Swapping side chains on a minibinder against a lipocalin-like protein

The starting design was a helical minibinder of 77 residues, set against a lipocalin-like domain-containing protein from Salinimicrobium. Every structure and every effect on binding described here was predicted by computer, not measured.

Target sequence: MKKYLLLLAAFGLFLFSSCSEDDDGGETENSIVATWQLTAVNPTIPGWDLSACDENPEITFSTNGSADWTLYDSENNCAAVSSTGDWVKNSDGTYTITIPDVGEFDGTVNFSGANKFTFNTSVQTFPVVLTFEK

Starting binder sequence: SASPFAAFFAIILFIPALQRAKKGGTKEYKKLIKKIMKKLKKKFAGKSYKRFLRILRKYAEEQGDPEIVEIAEKALQ

The two are predicted to dock like this:
Amino acid sequence: MKKYLLLLAAFGLFLFSSCSEDDDGGETENSIVATWQLTAVNPTIPGWDLSACDENPEITFSTNGSADWTLYDSENNCAAVSSTGDWVKNSDGTYTITIPDVGEFDGTVNFSGANKFTFNTSVQTFPVVLTFEK
Amino acid sequence: SASPFAAFFAIILFIPALQRAKKGGTKEYKKLIKKIMKKLKKKFAGKSYKRFLRILRKYAEEQGDPEIVEIAEKALQ
Repeated sequence: MKKYLLLLAAFGLFLFSSCSEDDDGGETENSIVATWQLTAVNPTIPGWDLSACDENPEITFSTNGSADWTLYDSENNCAAVSSTGDWVKNSDGTYTITIPDVGEFDGTVNFSGANKFTFNTSVQTFPVVLTFEK
Repeated sequence: SASPFAAFFAIILFIPALQRAKKGGTKEYKKLIKKIMKKLKKKFAGKSYKRFLRILRKYAEEQGDPEIVEIAEKALQ
């Protein structure tokens, strides 16, 4: 039931969005469905480097609701470490991203052009902002 | 096991939240730290928990918070 609801929400949004006809050639709504690099965390962590291995952590959001993460472990010869979480766009326009073994995070997505967005979430009511770029 | 993955994302999500909590007052900051450590101790065993604690200690040293440094050091033993 819950997996079916997640798939319907993502699929239904794309289907019903295409029912509107714009003859003006307006811009398509930006989508998180792509592969992105995590380039910033706000507030910053002093002395800590997201790209210690010359590669940032990456996330791929897929239309099937998968969120596939890859990071490079600077404490283990920059070995790639991957894990799969989930994502959904909620009916109120917010997003829920599940990060395996860490938790489920609700937040807003704000695009700065097609190639950059922030995920604005919170931990115990304290705001945390992740910046993603492609 | 997702040990290095979970430790990395615990760092990037929980340390920034602690920075915001510290601006809200010492009481909220310490309450959040204890809540996070309790949760992570249950979820992370061994090396992942130690990795998070080493980063927490470094952060607390840079913030001039010797009480949190001591808490992290005791948990690392």

The binder's first helix lay across the target's strands and neighboring loops. Its Phe5, Phe8 and Phe9 covered a hydrophobic patch formed by target Trp48, Trp69, Leu71 and Ile99, and its far end reached target Phe126. On the third helix, Arg51 and Arg54 formed salt bridges with target Glu75. Each mutant carried one or more swaps in the binder and was compared with the running best, initially this design.

L13V+A17I changed two first-helix residues: Leu13, which rested on target Phe105, and Ala17, which touched target Val123. The result was a large predicted loss, and the mutant could not be placed reliably. Valine and isoleucine both branch close to the backbone, which suits helices poorly, and isoleucine may also have crowded the space that alanine filled. Either swap could have been responsible.

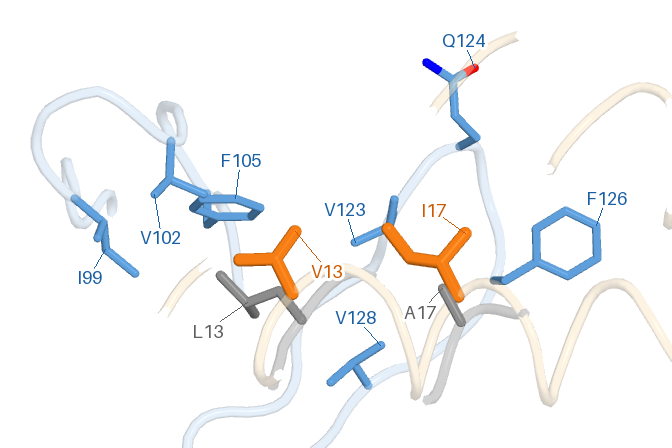
L13V+A17I laid onto the earlier pose near target Phe105 and Val123, with old side chains gray, new ones orange and target residues blue. Each close-up shows one of several predicted models, with close polar atoms joined by dashes; some don't hold up in repeat predictions, and the text doesn't count them.

In I12E+P16S, the binder gave up Ile12, which lay against target Val41 and Trp48, and Pro16, nestled among target Val41, Pro43, Ile45 and Val128. This mutant was predicted to bind more weakly. Glu12 sat by target Ile45 and Trp48, while Ser16 touched Val128 and hydrogen-bonded to the backbone of Pro43. That bond probably could not repay the cost of putting a charge on a greasy surface and losing packing.

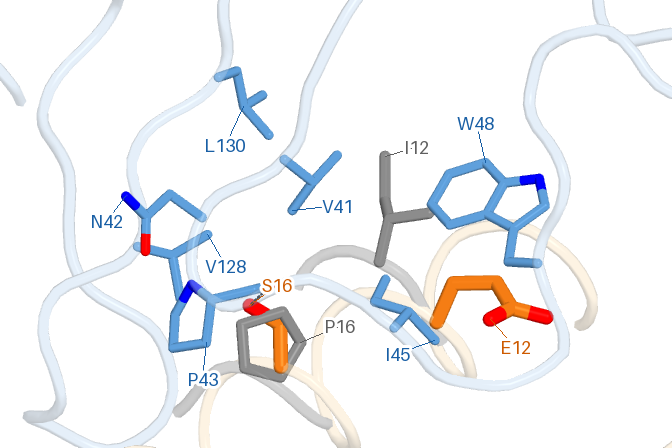
I12E+P16S with target Val41, Pro43, Ile45 and Trp48.

R20A shortened a first-helix arginine that hydrogen-bonded to target Asn42 and the backbone of Pro127, and leaned on Pro43, Phe126 and Pro127. A predicted loss followed. Alanine still touched target Phe126 and Pro127, but a methyl group cannot hydrogen-bond, and the vanished bonds were a likely cause.

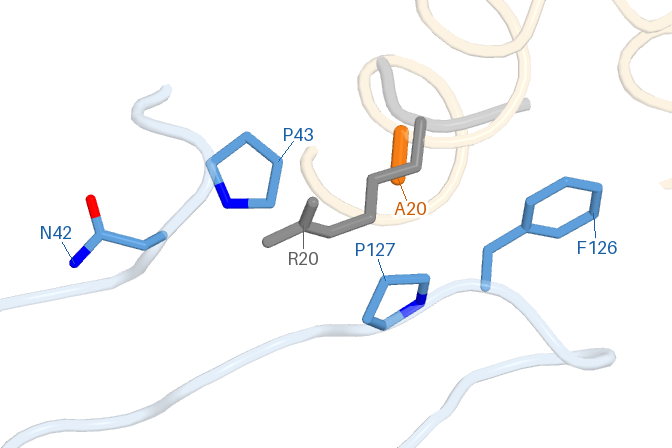
R20A with target Asn42, Pro43, Phe126 and Pro127.

L13D put aspartate in place of the leucine on target Phe105. The mutant was predicted to bind far more weakly and had no dependable pose. Burying a carboxylate means stripping away its water, and this hydrophobic area presumably offered nothing in return.

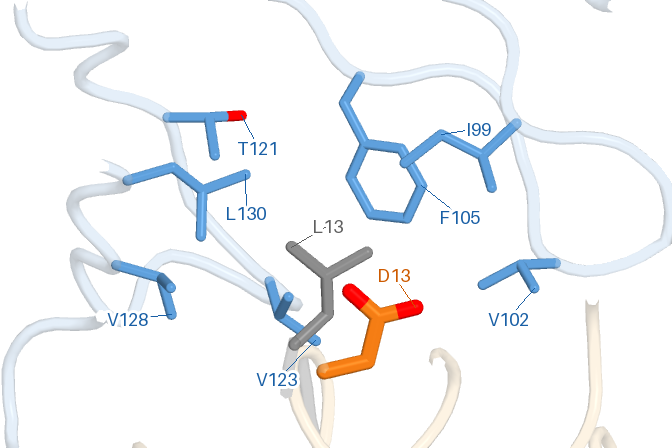
L13D laid onto the earlier pose near target Phe105, Val123 and Leu130.

F9M+K43H replaced Phe9, which contacted target Trp69, Leu71 and Ile99, and second-helix Lys43, which lay against target Asp101. Predicted binding was essentially unchanged. Met9 kept the same partners, while His43 only grazed the aspartate. Position 9 apparently did not require an aromatic ring. The running best was still the starting design.

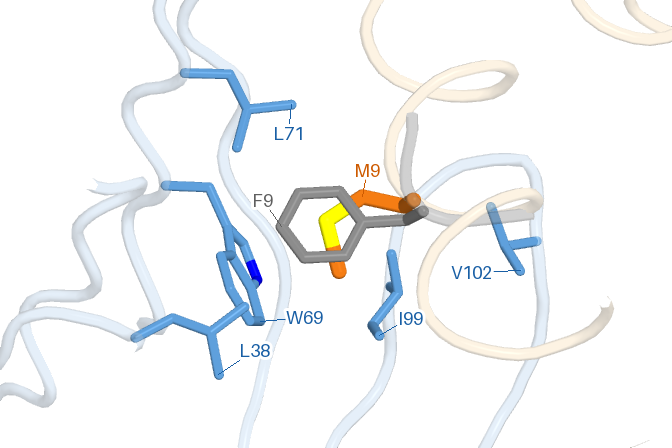
F9M with target Trp69, Leu71 and Ile99.

E28K reversed the charge of a second-helix glutamate that hardly reached target Phe126. It brought a predicted gain and became the running best. Lys28 settled against that ring, and binder Lys35 gained a hydrogen bond to target Gln124. Lysine's long hydrocarbon stem and positive tip can both suit an aromatic face, and the target's net negative charge may have helped.

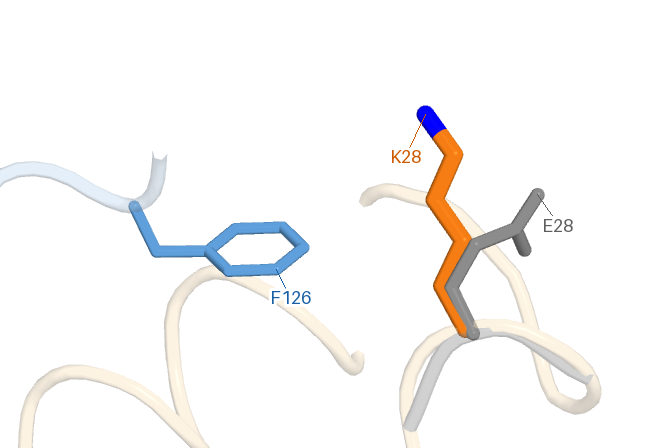
E28K beside target Phe126.

K58N altered a third-helix lysine that just brushed target Gly47. The mutant was predicted to bind more weakly. Asn58 made no lasting contact with the target. So faint a lost contact explains little, though removing a positive charge near an acidic target may have mattered.

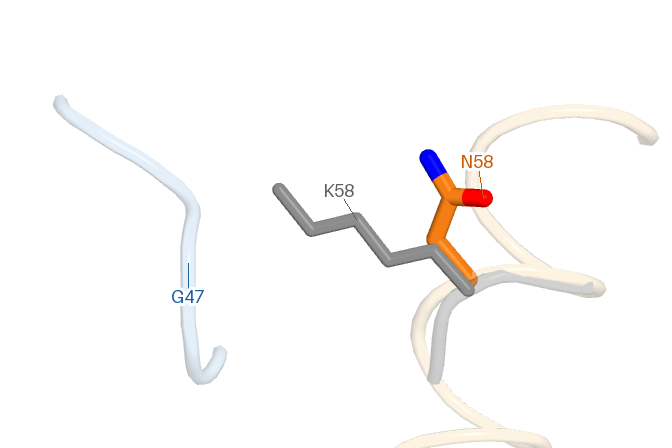
K58N beside target Gly47.

L13M+P16E exchanged Leu13, now touching target Phe105 and Leu130, and Pro16, still in its hollow between target Val41, Pro43, Ile45 and Val128. The predicted loss was large, with no trustworthy pose. Methionine is a mild substitute for leucine, so a glutamate forced into the nonpolar hollow was the likelier culprit, although the swaps were not separated.

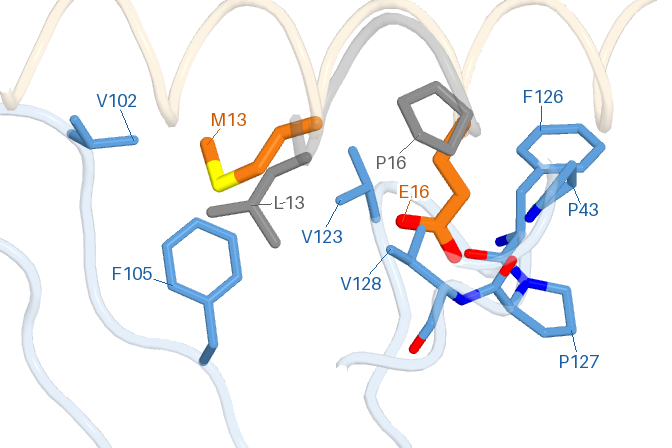
L13M+P16E laid onto the earlier pose near target Pro43, Phe105 and Val128.

F9R+I15V acted on Phe9, over target Trp69, Leu71 and Ile99, and on Ile15, next to target Ile45. Binding was predicted to be much weaker, and no convincing complex emerged. Arginine probably brought charge into a patch that had accepted methionine, while the shorter valine may have cost some packing. Positive charge was evidently no universal remedy.

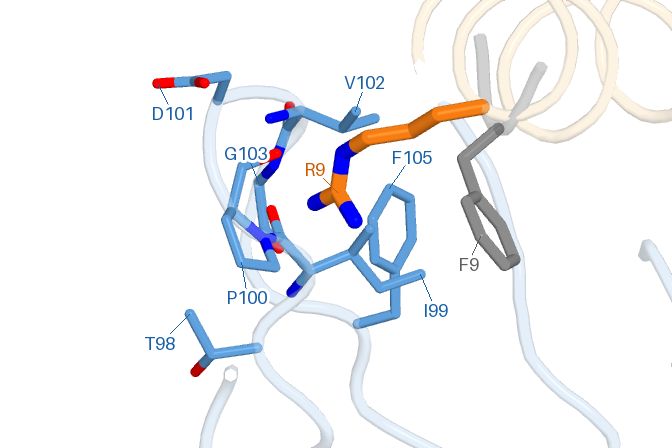
F9R laid onto the earlier pose near target Ile99, Asp101 and Val102.

G24Q added a side chain at the end of the first helix, where glycine had no steady contact. It made no appreciable difference to predicted binding and was set aside. Gln24 did reach target Phe126, a reminder that an extra contact need not improve a design.

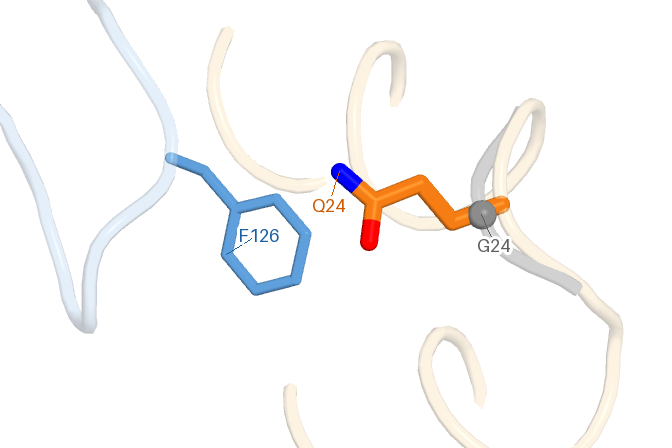
G24Q beside target Phe126.

R20S+G24Q paired that same glycine swap with replacement of Arg20, the hydrogen-bonding partner of target Asn42 and Pro127. This mutant was predicted to bind more tightly, and both swaps joined E28K in the running best. Ser20 lost target Asn42 and Pro43, but still lay against Phe126 and Pro127 and kept the bond to the Pro127 backbone. Gln24 again met target Phe126. Since G24Q alone was neutral, the gain seemed to need the serine, by itself or with the glutamine. Unlike alanine, serine preserved the backbone bond, and it perhaps did so without the cost of immobilizing a long, flexible arginine.

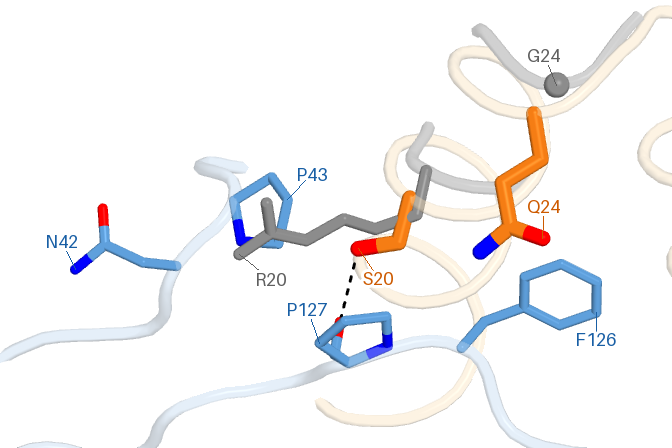
R20S+G24Q with target Asn42, Pro43, Phe126 and Pro127.

P16A trimmed the proline that fitted against target Val41, Pro43, Ile45 and Val128. The outcome was a predicted loss. Of those partners, Ala16 retained only Val128. Alanine normally suits a helix better than proline, so the ring's fit in this hollow, or the bend it can give a helix, probably counted for more.

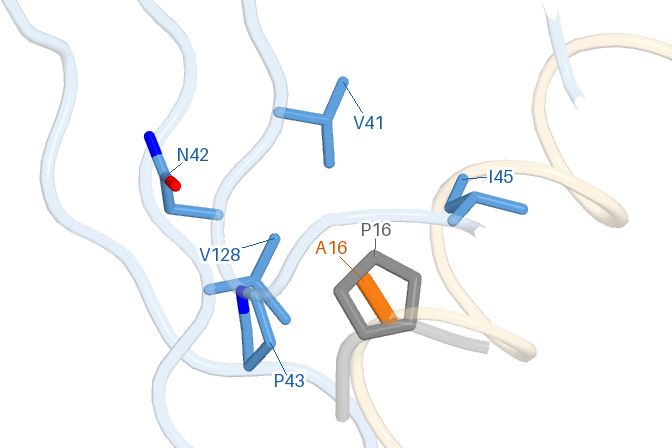
P16A with target Val41, Pro43, Ile45 and Val128.

F9L+P16S+E70K changed Phe9 on the target's Trp69 patch, Pro16 in its hollow, and fourth-helix Glu70, which had no regular target partner. Weaker binding was predicted. Leu9 held only target Ile99, and Lys70 stayed out of contact. Ser16 bonded to the backbone of target Pro43 and touched Ile45 and Val128, but lost Val41. Thinner packing at positions 9 and 16 was a plausible cause, though no single swap could be blamed.

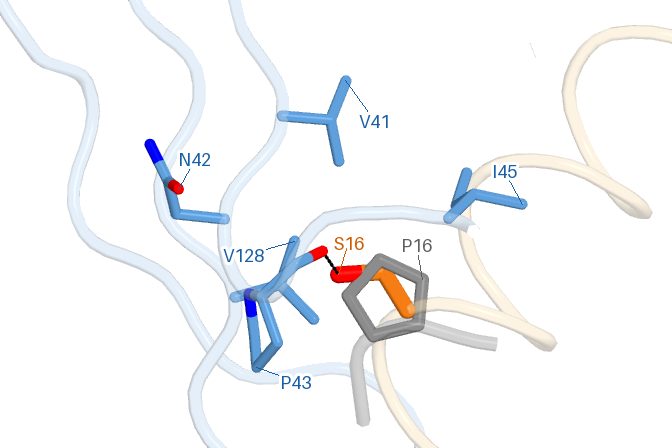
P16S with target Val41, Pro43, Ile45 and Val128.

F5A+F9L+Q19I combined swaps along the first helix. Phe5 had touched target Trp69, Leu71, Ser83, Ile99 and Pro100, Phe9 had shared the first two and Ile99, and Gln19 had rested on target Pro43. Together they gave a predicted gain and were all carried into the running best. Ala5 lay on the target strand at Val81, Ser82 and Ser83, Leu9 now reached Trp69, Leu71 and Ile99, and Ile19 met Pro43 and Pro46. Less bulk may have let the helix sit closer, while isoleucine offered the prolines a nonpolar partner. Credit belonged to the set, and F9L showed that one swap can pack differently in different company.

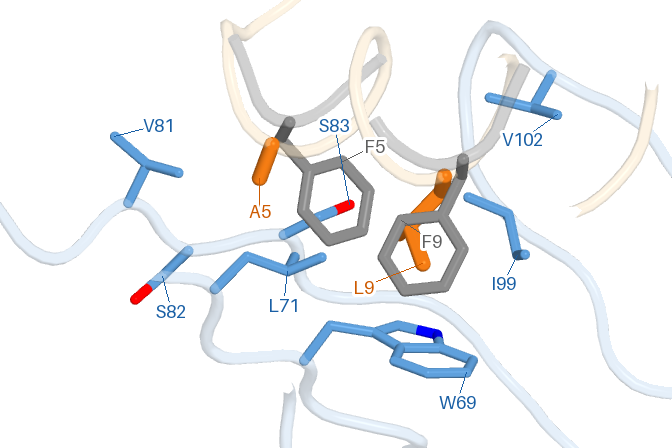
F5A+F9L with target Trp69, Leu71, Val81, Ser83 and Ile99.

I12F+P16S replaced Ile12, which now touched target Leu38, along with the proline in the hollow. Predicted binding held about level, and the running best stood. Phe12 spread over target Val41, Ile45, Trp48 and Leu50, while Ser16 touched Val128 and bonded to the backbones of Asn42 and Pro43. The larger ring may have covered surface that proline vacated, offsetting its removal.

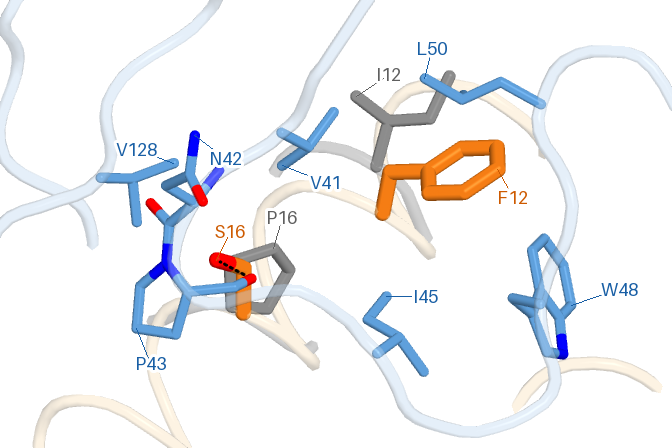
I12F+P16S with target Val41, Asn42, Pro43, Ile45 and Trp48.

A21E introduced glutamate at a first-helix alanine lying against target Phe126. The mutant was predicted to bind far more weakly. Glu21 still touched that ring, so the contacts did not account for the size of the loss. A bulky negative group may have been poorly hydrated between the helix and an electron-rich aromatic face.

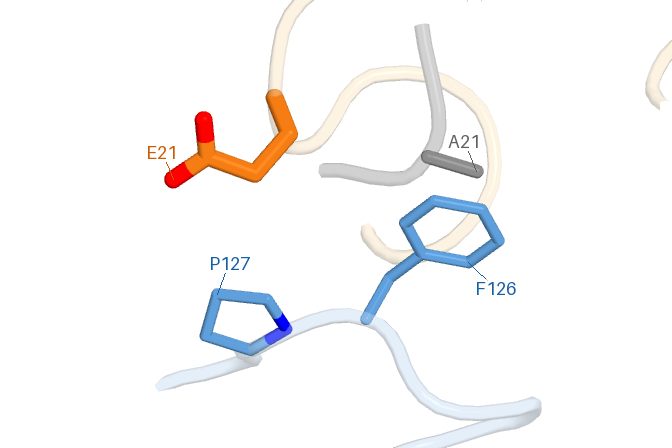
A21E near target Phe126 and Pro127, with the old binder laid onto the new pose.

F8L+I15M swapped Phe8, in contact with target Trp48, Leu71, Asp73 and Val81, and Ile15, beside target Ile45. Tighter binding was predicted, making this the running best. Leu8 kept its predecessor's partners except Val81, and Met15 stayed on Ile45. With so little change in contacts, the cause was unclear. Both new residues favor helices and may have fitted with less strain.

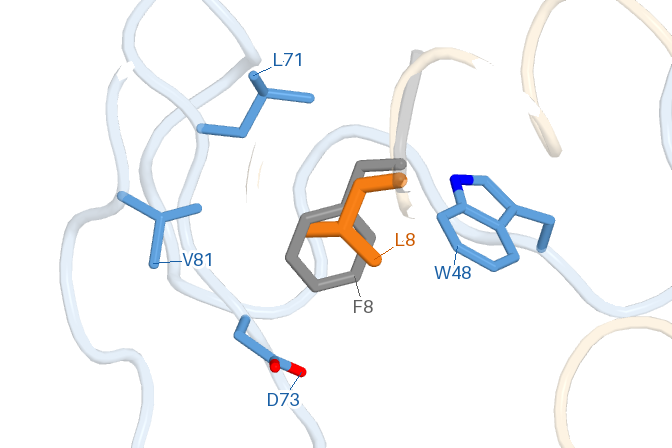
F8L with target Trp48, Leu71, Asp73 and Val81.

L13F+K39H changed Leu13, now against target Phe105, Val123 and Leu130, and second-helix Lys39, which skimmed target Gln124. There was no clear predicted change, and neither swap was kept. Phe13 touched target Trp69, Ile99, Phe105 and Leu130, and His39 hydrogen-bonded to the backbone at target Asp101 and Val102. The site seemed to have room for a larger hydrophobic group, but contacts lost elsewhere, such as binder Ile12 with target Trp48, may have cancelled any benefit.

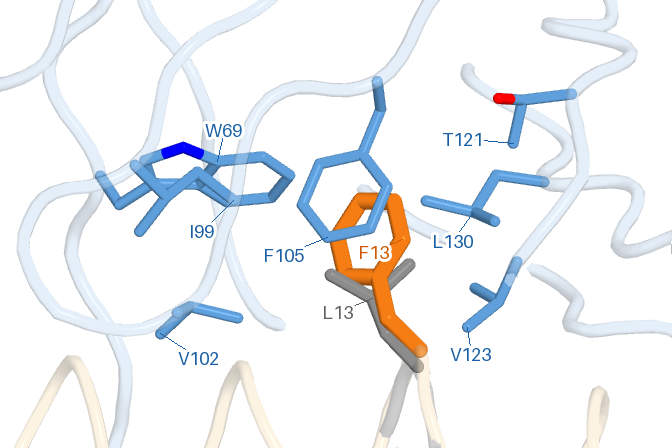
L13F with target Trp69, Ile99, Phe105 and Leu130.

The best design overall was therefore F5A+F8L+F9L+I15M+Q19I+R20S+G24Q+E28K. It showed a large predicted gain over the start, and its interface was modelled with confidence.

Final binder sequence: SASPAAALLAIILFMPALISAKKQGTKKYKKLIKKIMKKLKKKFAGKSYKRFLRILRKYAEEQGDPEIVEIAEKALQ

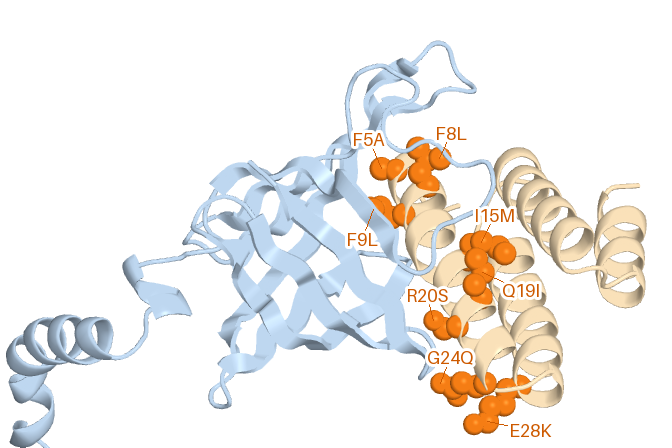
The whole final complex, with the target pale blue, the binder pale orange and side chains that differ from the start as orange spheres.

For this target, the predictions favored a first helix with a nonpolar face of well-matched size. Alanine at binder position 5 and leucines at 8 and 9 suited the surface from target Val81 to Trp48, Trp69 and Ile99. Positions 12 and 13 called for substantial hydrophobic side chains, with methionine at 15 and isoleucine at 19 along the target's Pro43 to Ile45 loop. Proline was the preferred filler at 16, and its removal was tolerated only alongside Phe12.

Around target Phe126 and Pro127, the predictions favored a small hydrogen-bond donor at binder position 20, accompanied by Gln24, with alanine at 21 and lysine at 28. Lys58 was worth keeping, and the salt bridges from binder Arg51 and Arg54 persisted, though they were never tested. The main thing to avoid was charge on the helix's contact face: every mutant with an acid at 12, 13, 16 or 21, or arginine at 9, was predicted to bind more weakly, as was the one with valine at 13 and isoleucine at 17.